Interviewer: Which surface of the target does this antibody cover?

Designer: It lies across strands of the quinol monooxygenase YgiN, from Pseudomonadota, and reaches onto the neighbouring helices and loops. All structures and binding changes here are computed predictions, not measurements.

Interviewer: The target sequence is: MYAVVVTFQIVPGKMGAFLPLMRENAATSQRQEDGCHRFDICTDPAHPNEVFLYELYSNRAAFDLHLTSDHFKEFDTQTTQMIAAKSVRTFQDVTT

The starting antibody Fv is: VH: QITLKESGPTLVKPTQTLTLTCTFSGFSLSDDVLGYSWIRQPPGKALEWLASILNERLHYYNPSLKSRLTVTKDTSKNQVVLTMTNMDPVDTATYYCARSHQNLVDYWGQGTLVTVSS VL: DIQMTQSPSSLSTSVGDRVTITCRASQDLLPFVAWYQQKPGKAPKLLIYDASKLQSGVASRFSGSGSGTDFTFTISSLQPEDVATYFCQQTVTDEPTFGQGTKLEIK

Modelled complex:
Amino acid sequence: MYAVVVTFQIVPGKMGAFLPLMRENAATSQRQEDGCHRFDICTDPAHPNEVFLYELYSNRAAFDLHLTSDHFKEFDTQTTQMIAAKSVRTFQDVTT
Amino acid sequence: QITLKESGPTLVKPTQTLTLTCTFSGFSLSDDVLGYSWIRQPPGKALEWLASILNERLHYYNPSLKSRLTVTKDTSKNQVVLTMTNMDPVDTATYYCARSHQNLVDYWGQGTLVTVSS
Amino acid sequence: DIQMTQSPSSLSTSVGDRVTITCRASQDLLPFVAWYQQKPGKAPKLLIYDASKLQSGVASRFSGSGSGTDFTFTISSLQPEDVATYFCQQTVTDEPTFGQGTKLEIK
Repeated sequence: MYAVVVTFQIVPGKMGAFLPLMRENAATSQRQEDGCHRFDICTDPAHPNEVFLYELYSNRAAFDLHLTSDHFKEFDTQTTQMIAAKSVRTFQDVTT
Repeated sequence: QITLKESGPTLVKPTQTLTLTCTFSGFSLSDDVLGYSWIRQPPGKALEWLASILNERLHYYNPSLKSRLTVTKDTSKNQVVLTMTNMDPVDTATYYCARSHQNLVDYWGQGTLVTVSS
Repeated sequence: DIQMTQSPSSLSTSVGDRVTITCRASQDLLPFVAWYQQKPGKAPKLLIYDASKLQSGVASRFSGSGSGTDFTFTISSLQPEDVATYFCQQTVTDEPTFGQGTKLEIK
């Protein structure tokens, strides 16, 4: 399994527009991508502009397919002006 | 037309505090989607990121220099200010201000050479 | 800290030659690498972002590729105006780090 962890800093006032788009991307990814096994969207009232993602894929190639998908490209285009900062980490070994 | 201009002293004595101002034209600093960075380059050497600011709650500092650095943003003046304490001759460099989106730098200032010498 | 190591540190070649510069990262960057050109006495200029995407207004002889830890920057046919130092940068975190640079010269 291949894990992808993303932290977004969302532009103040843009969270209400961002979250529905992220939920649609996550739902479509899990529905349409055989290699997408989990896509959690985490928020915390203590950090109102932060979004944390935990994404789980079969392998790196499955994640690369996610990045080239039409639903990801649409999400990326719609949200690029809502995201002030983004940090990404990946993990090649996942124990569940 | 978007421009970034660094201003401040070009000669500083060891132990003094450096204050550099970056003045932006052609856009407003009130846009919270953008980040603003200070990056330096010692003569003939690699670029070194110093600090970034998005808004008053989101600032990032190079961990090796963090105790010496402060970055602030003044939207009313369209300015970003770097303060670096306890200057040493090894801090002699060209200092650039820069604009970024999601960590990607798309505009650089012309740079200002700061020499630290007794 | 994410370390970025460029190779070679300098390169001397002829006009019209293909130039290849590599950047290796200490951890997986996905495609989040940028390449900059810095001419002597000038500020850096963004050429490539997300490993392979050409910045607007940049000549098509410049290209990039790679993902993970190994990234390549290519000039398909070197021009006299391409004499510069080239830097990679990781864009995956809020604490950007740069490669040490590759100085490109004409023989």

How do they meet?

Designer: I call the heavy chain HC and the light chain LC, numbering each sequentially. HC CDR3 hydrogen-bonds to the backbone of target T80, I83 and K86. LC CDR1 covers target Y2, R60, F63, L67 and T90, while LC CDR3 meets target V88.

Interviewer: What does HC D32R do in CDR1?

Designer: It causes a large predicted loss. The aspartate only grazes target V11, P12 and A84, and the arginine variant cannot be placed reliably. The mutation reverses a charge and adds bulk, but such faint contacts don't explain the size of the loss. The starting sequence remains the working design.

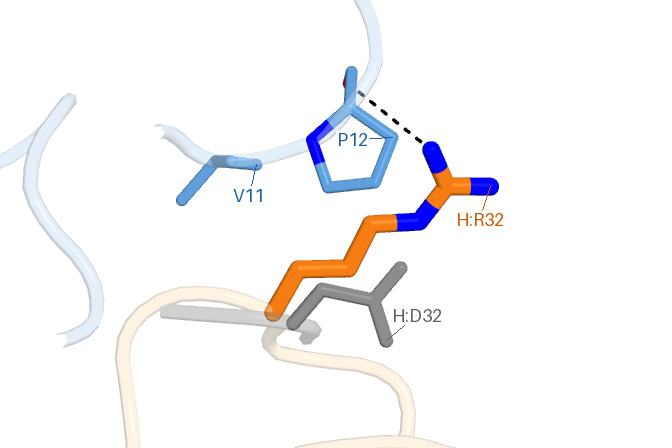
HC D32R is shown near target V11 and P12, with the old side chain gray, the new one orange and target residues blue. Here and below, any dashes link polar atoms that lie close in one sampled model; the text follows the consensus of the predictions, so the two can differ.

Interviewer: And the same substitution in LC CDR1, D28R?

Designer: Predicted binding is far weaker. LC D28 forms a salt bridge with target R60, hydrogen-bonds to target Y2 and T90, and rests against that threonine. The variant has no dependable pose, but arginine would presumably replace the attraction to R60 with repulsion. The aspartate stays.

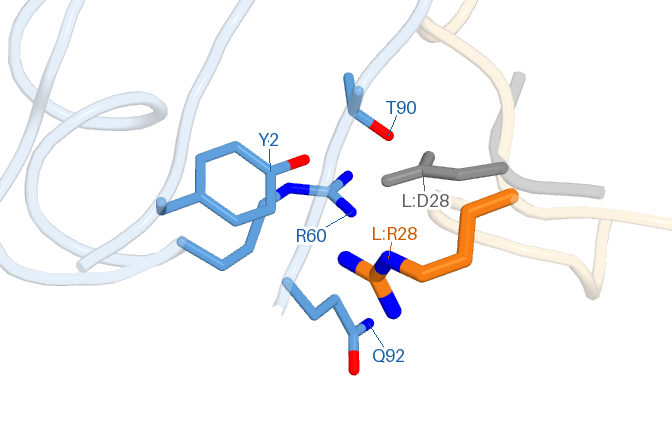
LC D28R is overlaid on the earlier design's pose, beside target Y2, R60, T90 and Q92.

Interviewer: How does LC V92H fare in CDR3?

Designer: It is a poorer predicted binder, so valine remains. LC V92 shares a backbone hydrogen bond with target V88 and nestles against it. The histidine's placement is uncertain, though a polar ring may suit that nonpolar contact less well than a compact, branched side chain.

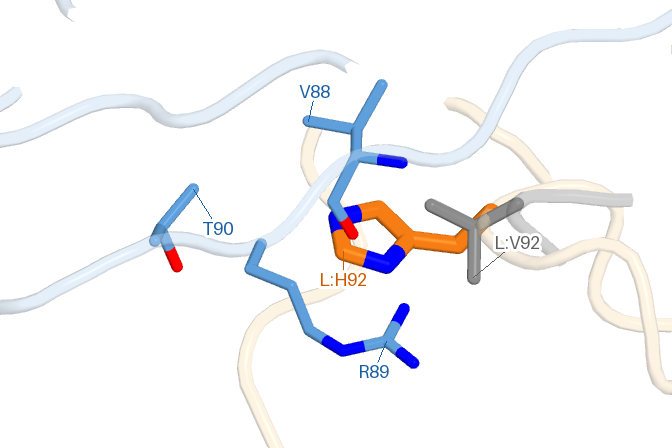
LC V92H appears with target V88, R89 and T90.

Interviewer: What about H101L in HC CDR3?

Designer: Predicted binding is essentially unchanged. Histidine lies against target T80 and hydrogen-bonds to the backbone of T80 and I83, whereas leucine leans on target Q81. Elsewhere, HC Q102 gains a backbone bond with target A84, and LC K53 a salt bridge with target D76. However, HC V33 loses target Q81, and LC D28 its hydrogen bond to target T90. These shifts may cancel out, and the working design keeps histidine.

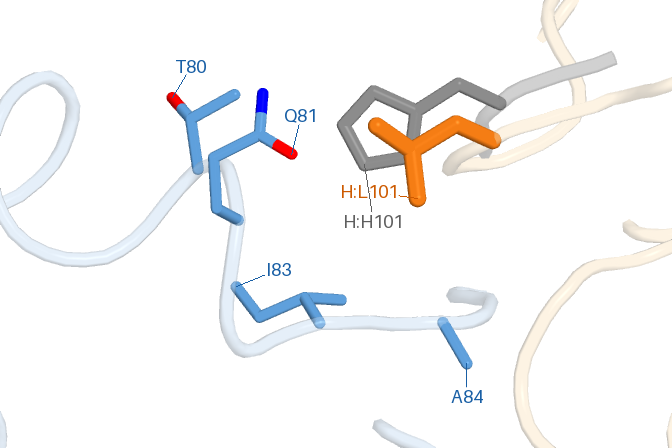
HC H101L is drawn with target T80, Q81, I83 and A84.

Interviewer: What happens with LC L30I in CDR1?

Designer: The modelled interface improves, and this becomes the working design. Both side chains touch target F63, V88 and T90, so the contacts alone don't explain it. Isoleucine branches closer to the backbone, which might fit this largely nonpolar patch more snugly.

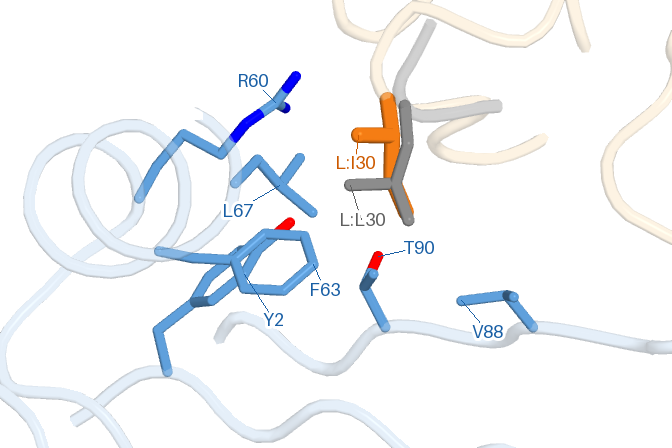
LC L30I sits among target Y2, R60, F63, L67, V88 and T90.

Interviewer: What if HC CDR1 takes V33P and L34G together?

Designer: The pair is predicted to bind worse and is dropped. HC V33 touches target V11 and Q81, while proline keeps only V11. HC L34 has no consistent target contact, and glycine just brushes V11. HC H101 and Q102 lose their bonds to the target T80 backbone, and LC D28 its bond to target T90.

LC P31 gains contact with target L67, and LC K53 pairs with target D76, although the like-charged LC D50 also approaches that aspartate. Proline restricts a backbone and glycine loosens it, so the loop may shift, but this variant cannot separate their effects.

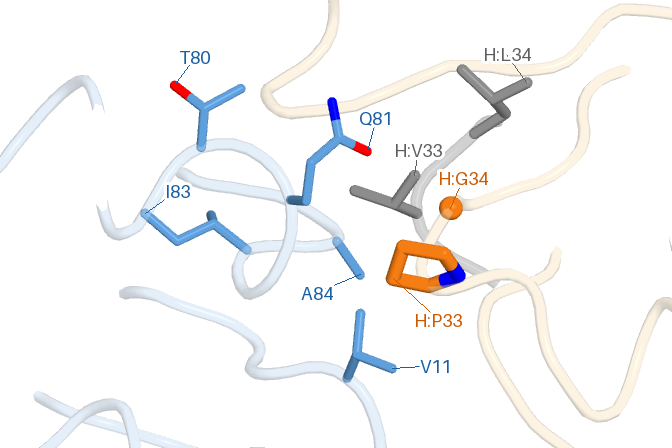
HC V33P and L34G are shown with target V11, T80, Q81, I83 and A84.

Interviewer: What does LC V92I give?

Designer: A predicted gain, so it joins LC L30I in the working design. Isoleucine keeps both the backbone bond and the packing with target V88. Meanwhile, LC D28 stops resting on target T90, LC I30 leaves V88, and LC D94 loses a hydrogen bond to target S87. Those changes don't account for a gain, but perhaps the extra carbon fills space while preserving valine's branching.

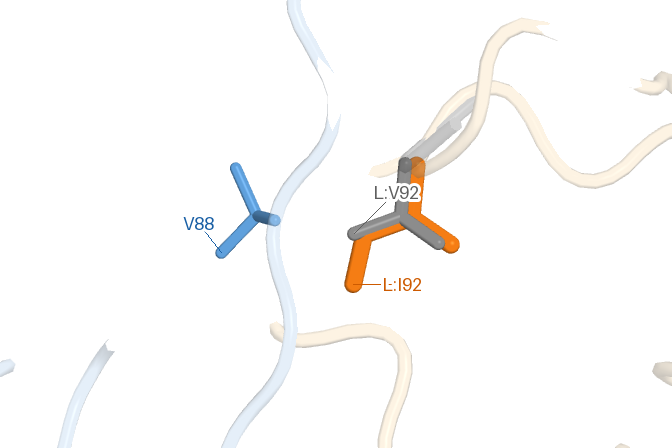
LC V92I is pictured beside target V88.

Interviewer: And HC V33P on its own?

Designer: The modelled interface deteriorates. Again proline keeps target V11 and gives up Q81, and here LC D94 loses a backbone hydrogen bond to target S87. Proline is therefore unfavorable even without the glycine, possibly because its ring constrains the loop. Valine stays.

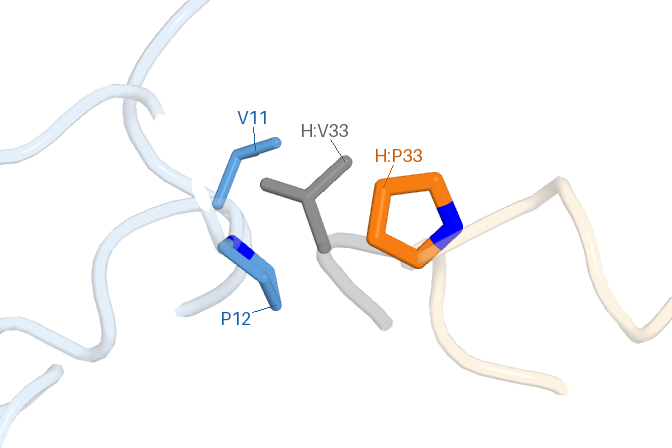
HC V33P is shown near target V11 and P12, with the old binder overlaid on the new pose.

Interviewer: How about T93Y in LC CDR3?

Designer: Predicted binding is weaker, so threonine is retained. It only skims target K86, S87 and V88, whereas tyrosine presses against V88 and R89. The added contact doesn't explain a loss, though accommodating the large ring may carry a cost.

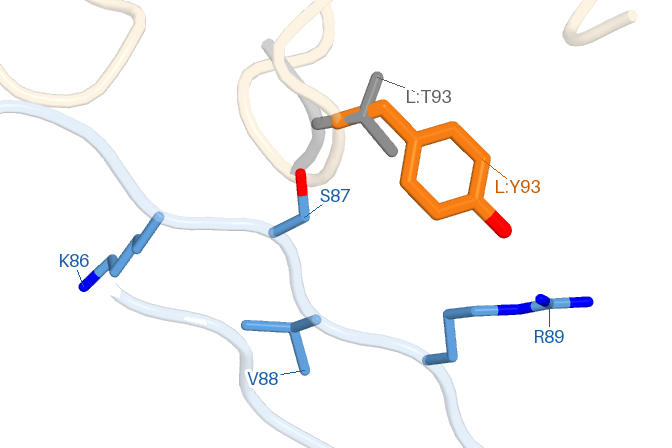
LC T93Y appears alongside target K86, S87, V88 and R89.

Interviewer: What comes of LC I92L?

Designer: A predicted loss, and isoleucine stays. Leucine makes the same backbone bond and packing with target V88, but LC D94 loses its backbone hydrogen bond to target S87. Taking valine and histidine into account, I infer that this position prefers a nonpolar side chain branched at the beta carbon, a shape that favors an extended backbone.

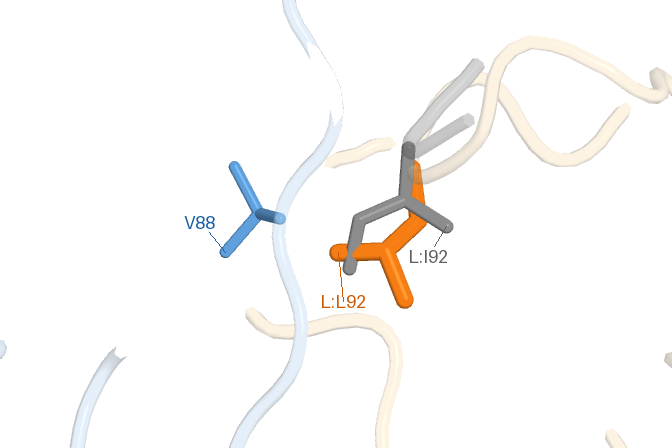
LC I92L is drawn next to target V88.

Interviewer: What does HC H101Y do?

Designer: This variant is predicted to bind worse and is set aside. In the working design, histidine bonds to the target T80 backbone and lies against that residue. Tyrosine keeps the bond but trades the packing for another hydrogen bond to T80. HC Q102 also gains a bond to the target I83 backbone, and LC D94 to target S87. These additions leave the loss unexplained, though the larger ring may fit less comfortably.

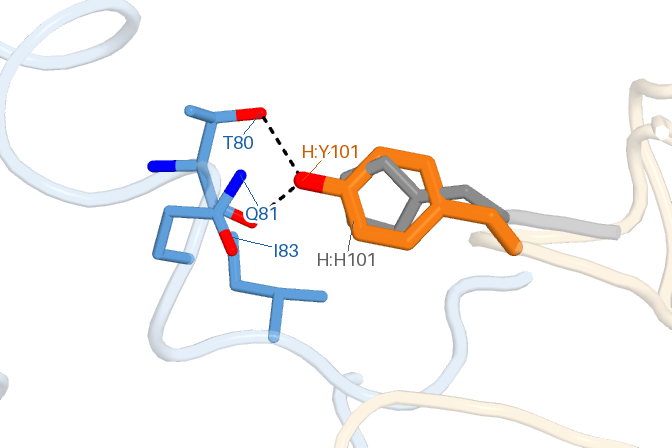
HC H101Y is shown with target T80, Q81 and I83.

Interviewer: And LC D28L?

Designer: The modelled interface deteriorates sharply, so aspartate remains. Here it hydrogen-bonds to target Y2 and pairs with target R60. Leucine's side chain can do neither, and no trustworthy pose emerges. Since a neutral replacement fares badly too, losing the carboxylate probably matters in itself, beyond any repulsion from arginine.

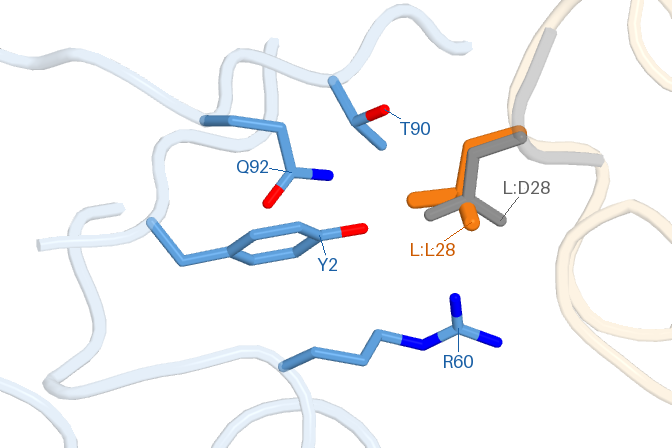
LC D28L is superimposed on the earlier design's pose, near target Y2, R60, T90 and Q92.

Interviewer: How does HC H101D turn out?

Designer: It is a far poorer predicted binder, and histidine is kept. The histidine packs and bonds at target T80, while the aspartate variant's position is unresolved. Because leucine is tolerated, losing a hydrogen bond seems insufficient as a reason. More likely, a negative charge is costly next to the target's backbone carbonyls.

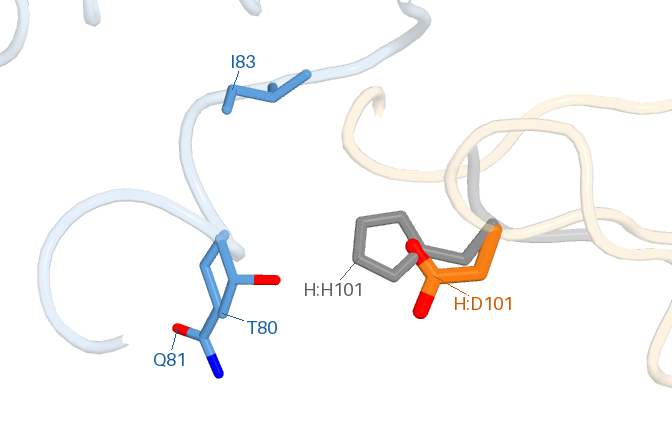
HC H101D is pictured with target T80, Q81 and I83.

Interviewer: What about its CDR3 neighbour, HC Q102S?

Designer: Predicted binding is stronger, and serine enters the working design. Glutamine bonds to the target T80 backbone and rests on target I83. Serine keeps that bond, adds another to T80, and pairs backbone to backbone with I83. The shorter side chain may let the loop settle closer.

New packing appears between HC H101 and target Q81, HC N103 and target K86, and LC I30 and target R60. In exchange, HC V33 leaves Q81, HC H101 loses its bond to the T80 backbone, and LC D28 its bond to target Y2.

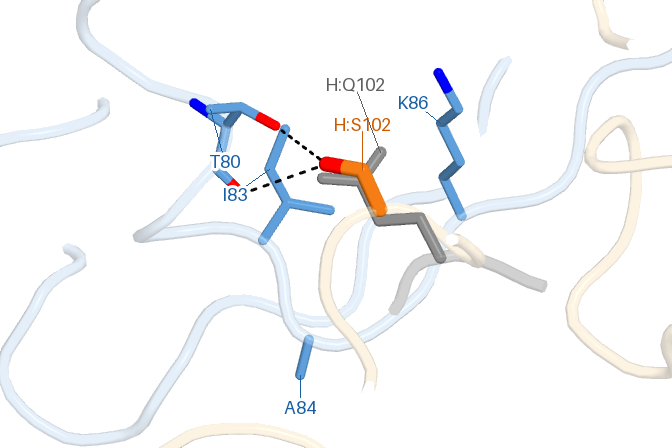
HC Q102S appears with target T80, I83, A84 and K86.

Interviewer: What happens with HC G35V and LC P31Y together, one in each CDR1?

Designer: The pair is predicted to bind better, and both are carried forward. Valine sits against target A84, which glycine hardly reaches, while tyrosine keeps proline's contact with target L67. HC S102 gives up its bonds to target T80 but gains packing on target I83, a backbone bond with A84 and a hydrogen bond to K86. LC I30 loses contact with target R60. Either larger side chain might fill spare room, but neither can be credited alone.

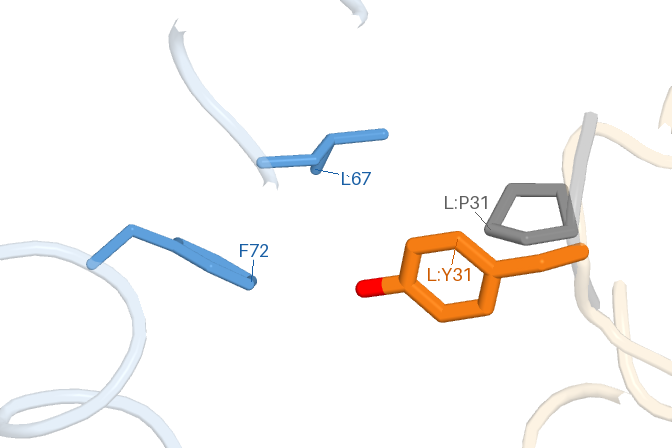
LC P31Y is shown beside target L67 and F72.

Interviewer: Which design is best overall?

Designer: The one combining HC G35V and Q102S with LC L30I, P31Y and V92I. It is predicted to bind far better than the start, and its interface is modelled with confidence.

Its sequence is: VH: QITLKESGPTLVKPTQTLTLTCTFSGFSLSDDVLVYSWIRQPPGKALEWLASILNERLHYYNPSLKSRLTVTKDTSKNQVVLTMTNMDPVDTATYYCARSHSNLVDYWGQGTLVTVSS VL: DIQMTQSPSSLSTSVGDRVTITCRASQDLIYFVAWYQQKPGKAPKLLIYDASKLQSGVASRFSGSGSGTDFTFTISSLQPEDVATYFCQQTITDEPTFGQGTKLEIK

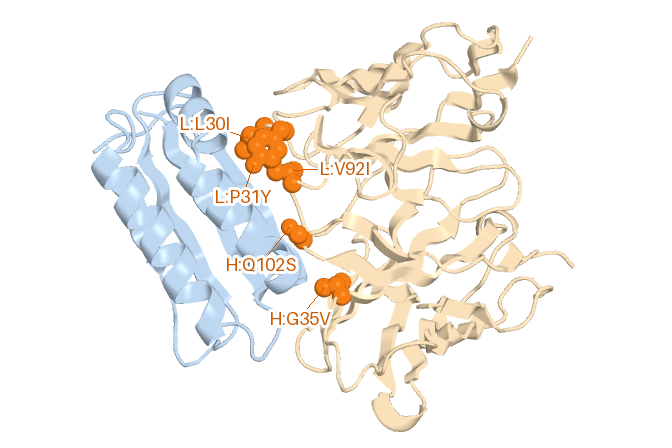
The whole final complex shows the target in pale blue and the binder in pale orange, with side chains that differ from the start as orange spheres.

Interviewer: So what does this target want from a binder?

Designer: The predictions favor backbone pairing along the target stretch from I83 to V88. A small serine at HC 102 pairs with target I83 and A84, HC N103 and LC D94 bond to the target K86 backbone, and LC I92 pairs with target V88. Beside this, they favor aspartate at LC 28 facing target R60, and beta-branched isoleucine at LC 30 and 92, against target F63 and V88 respectively. HC V35 on target A84 and LC Y31 on target L67 are supported only as a pair.

They disfavor replacing LC D28 with arginine or leucine, arginine at HC 32, and aspartate at HC 101, where histidine or leucine serves. Smaller predicted losses argue against proline at HC 33, tyrosine at HC 101 or LC 93, and histidine or leucine at LC 92. On this surface, matching shape and charge appears to matter more than simply adding contacts.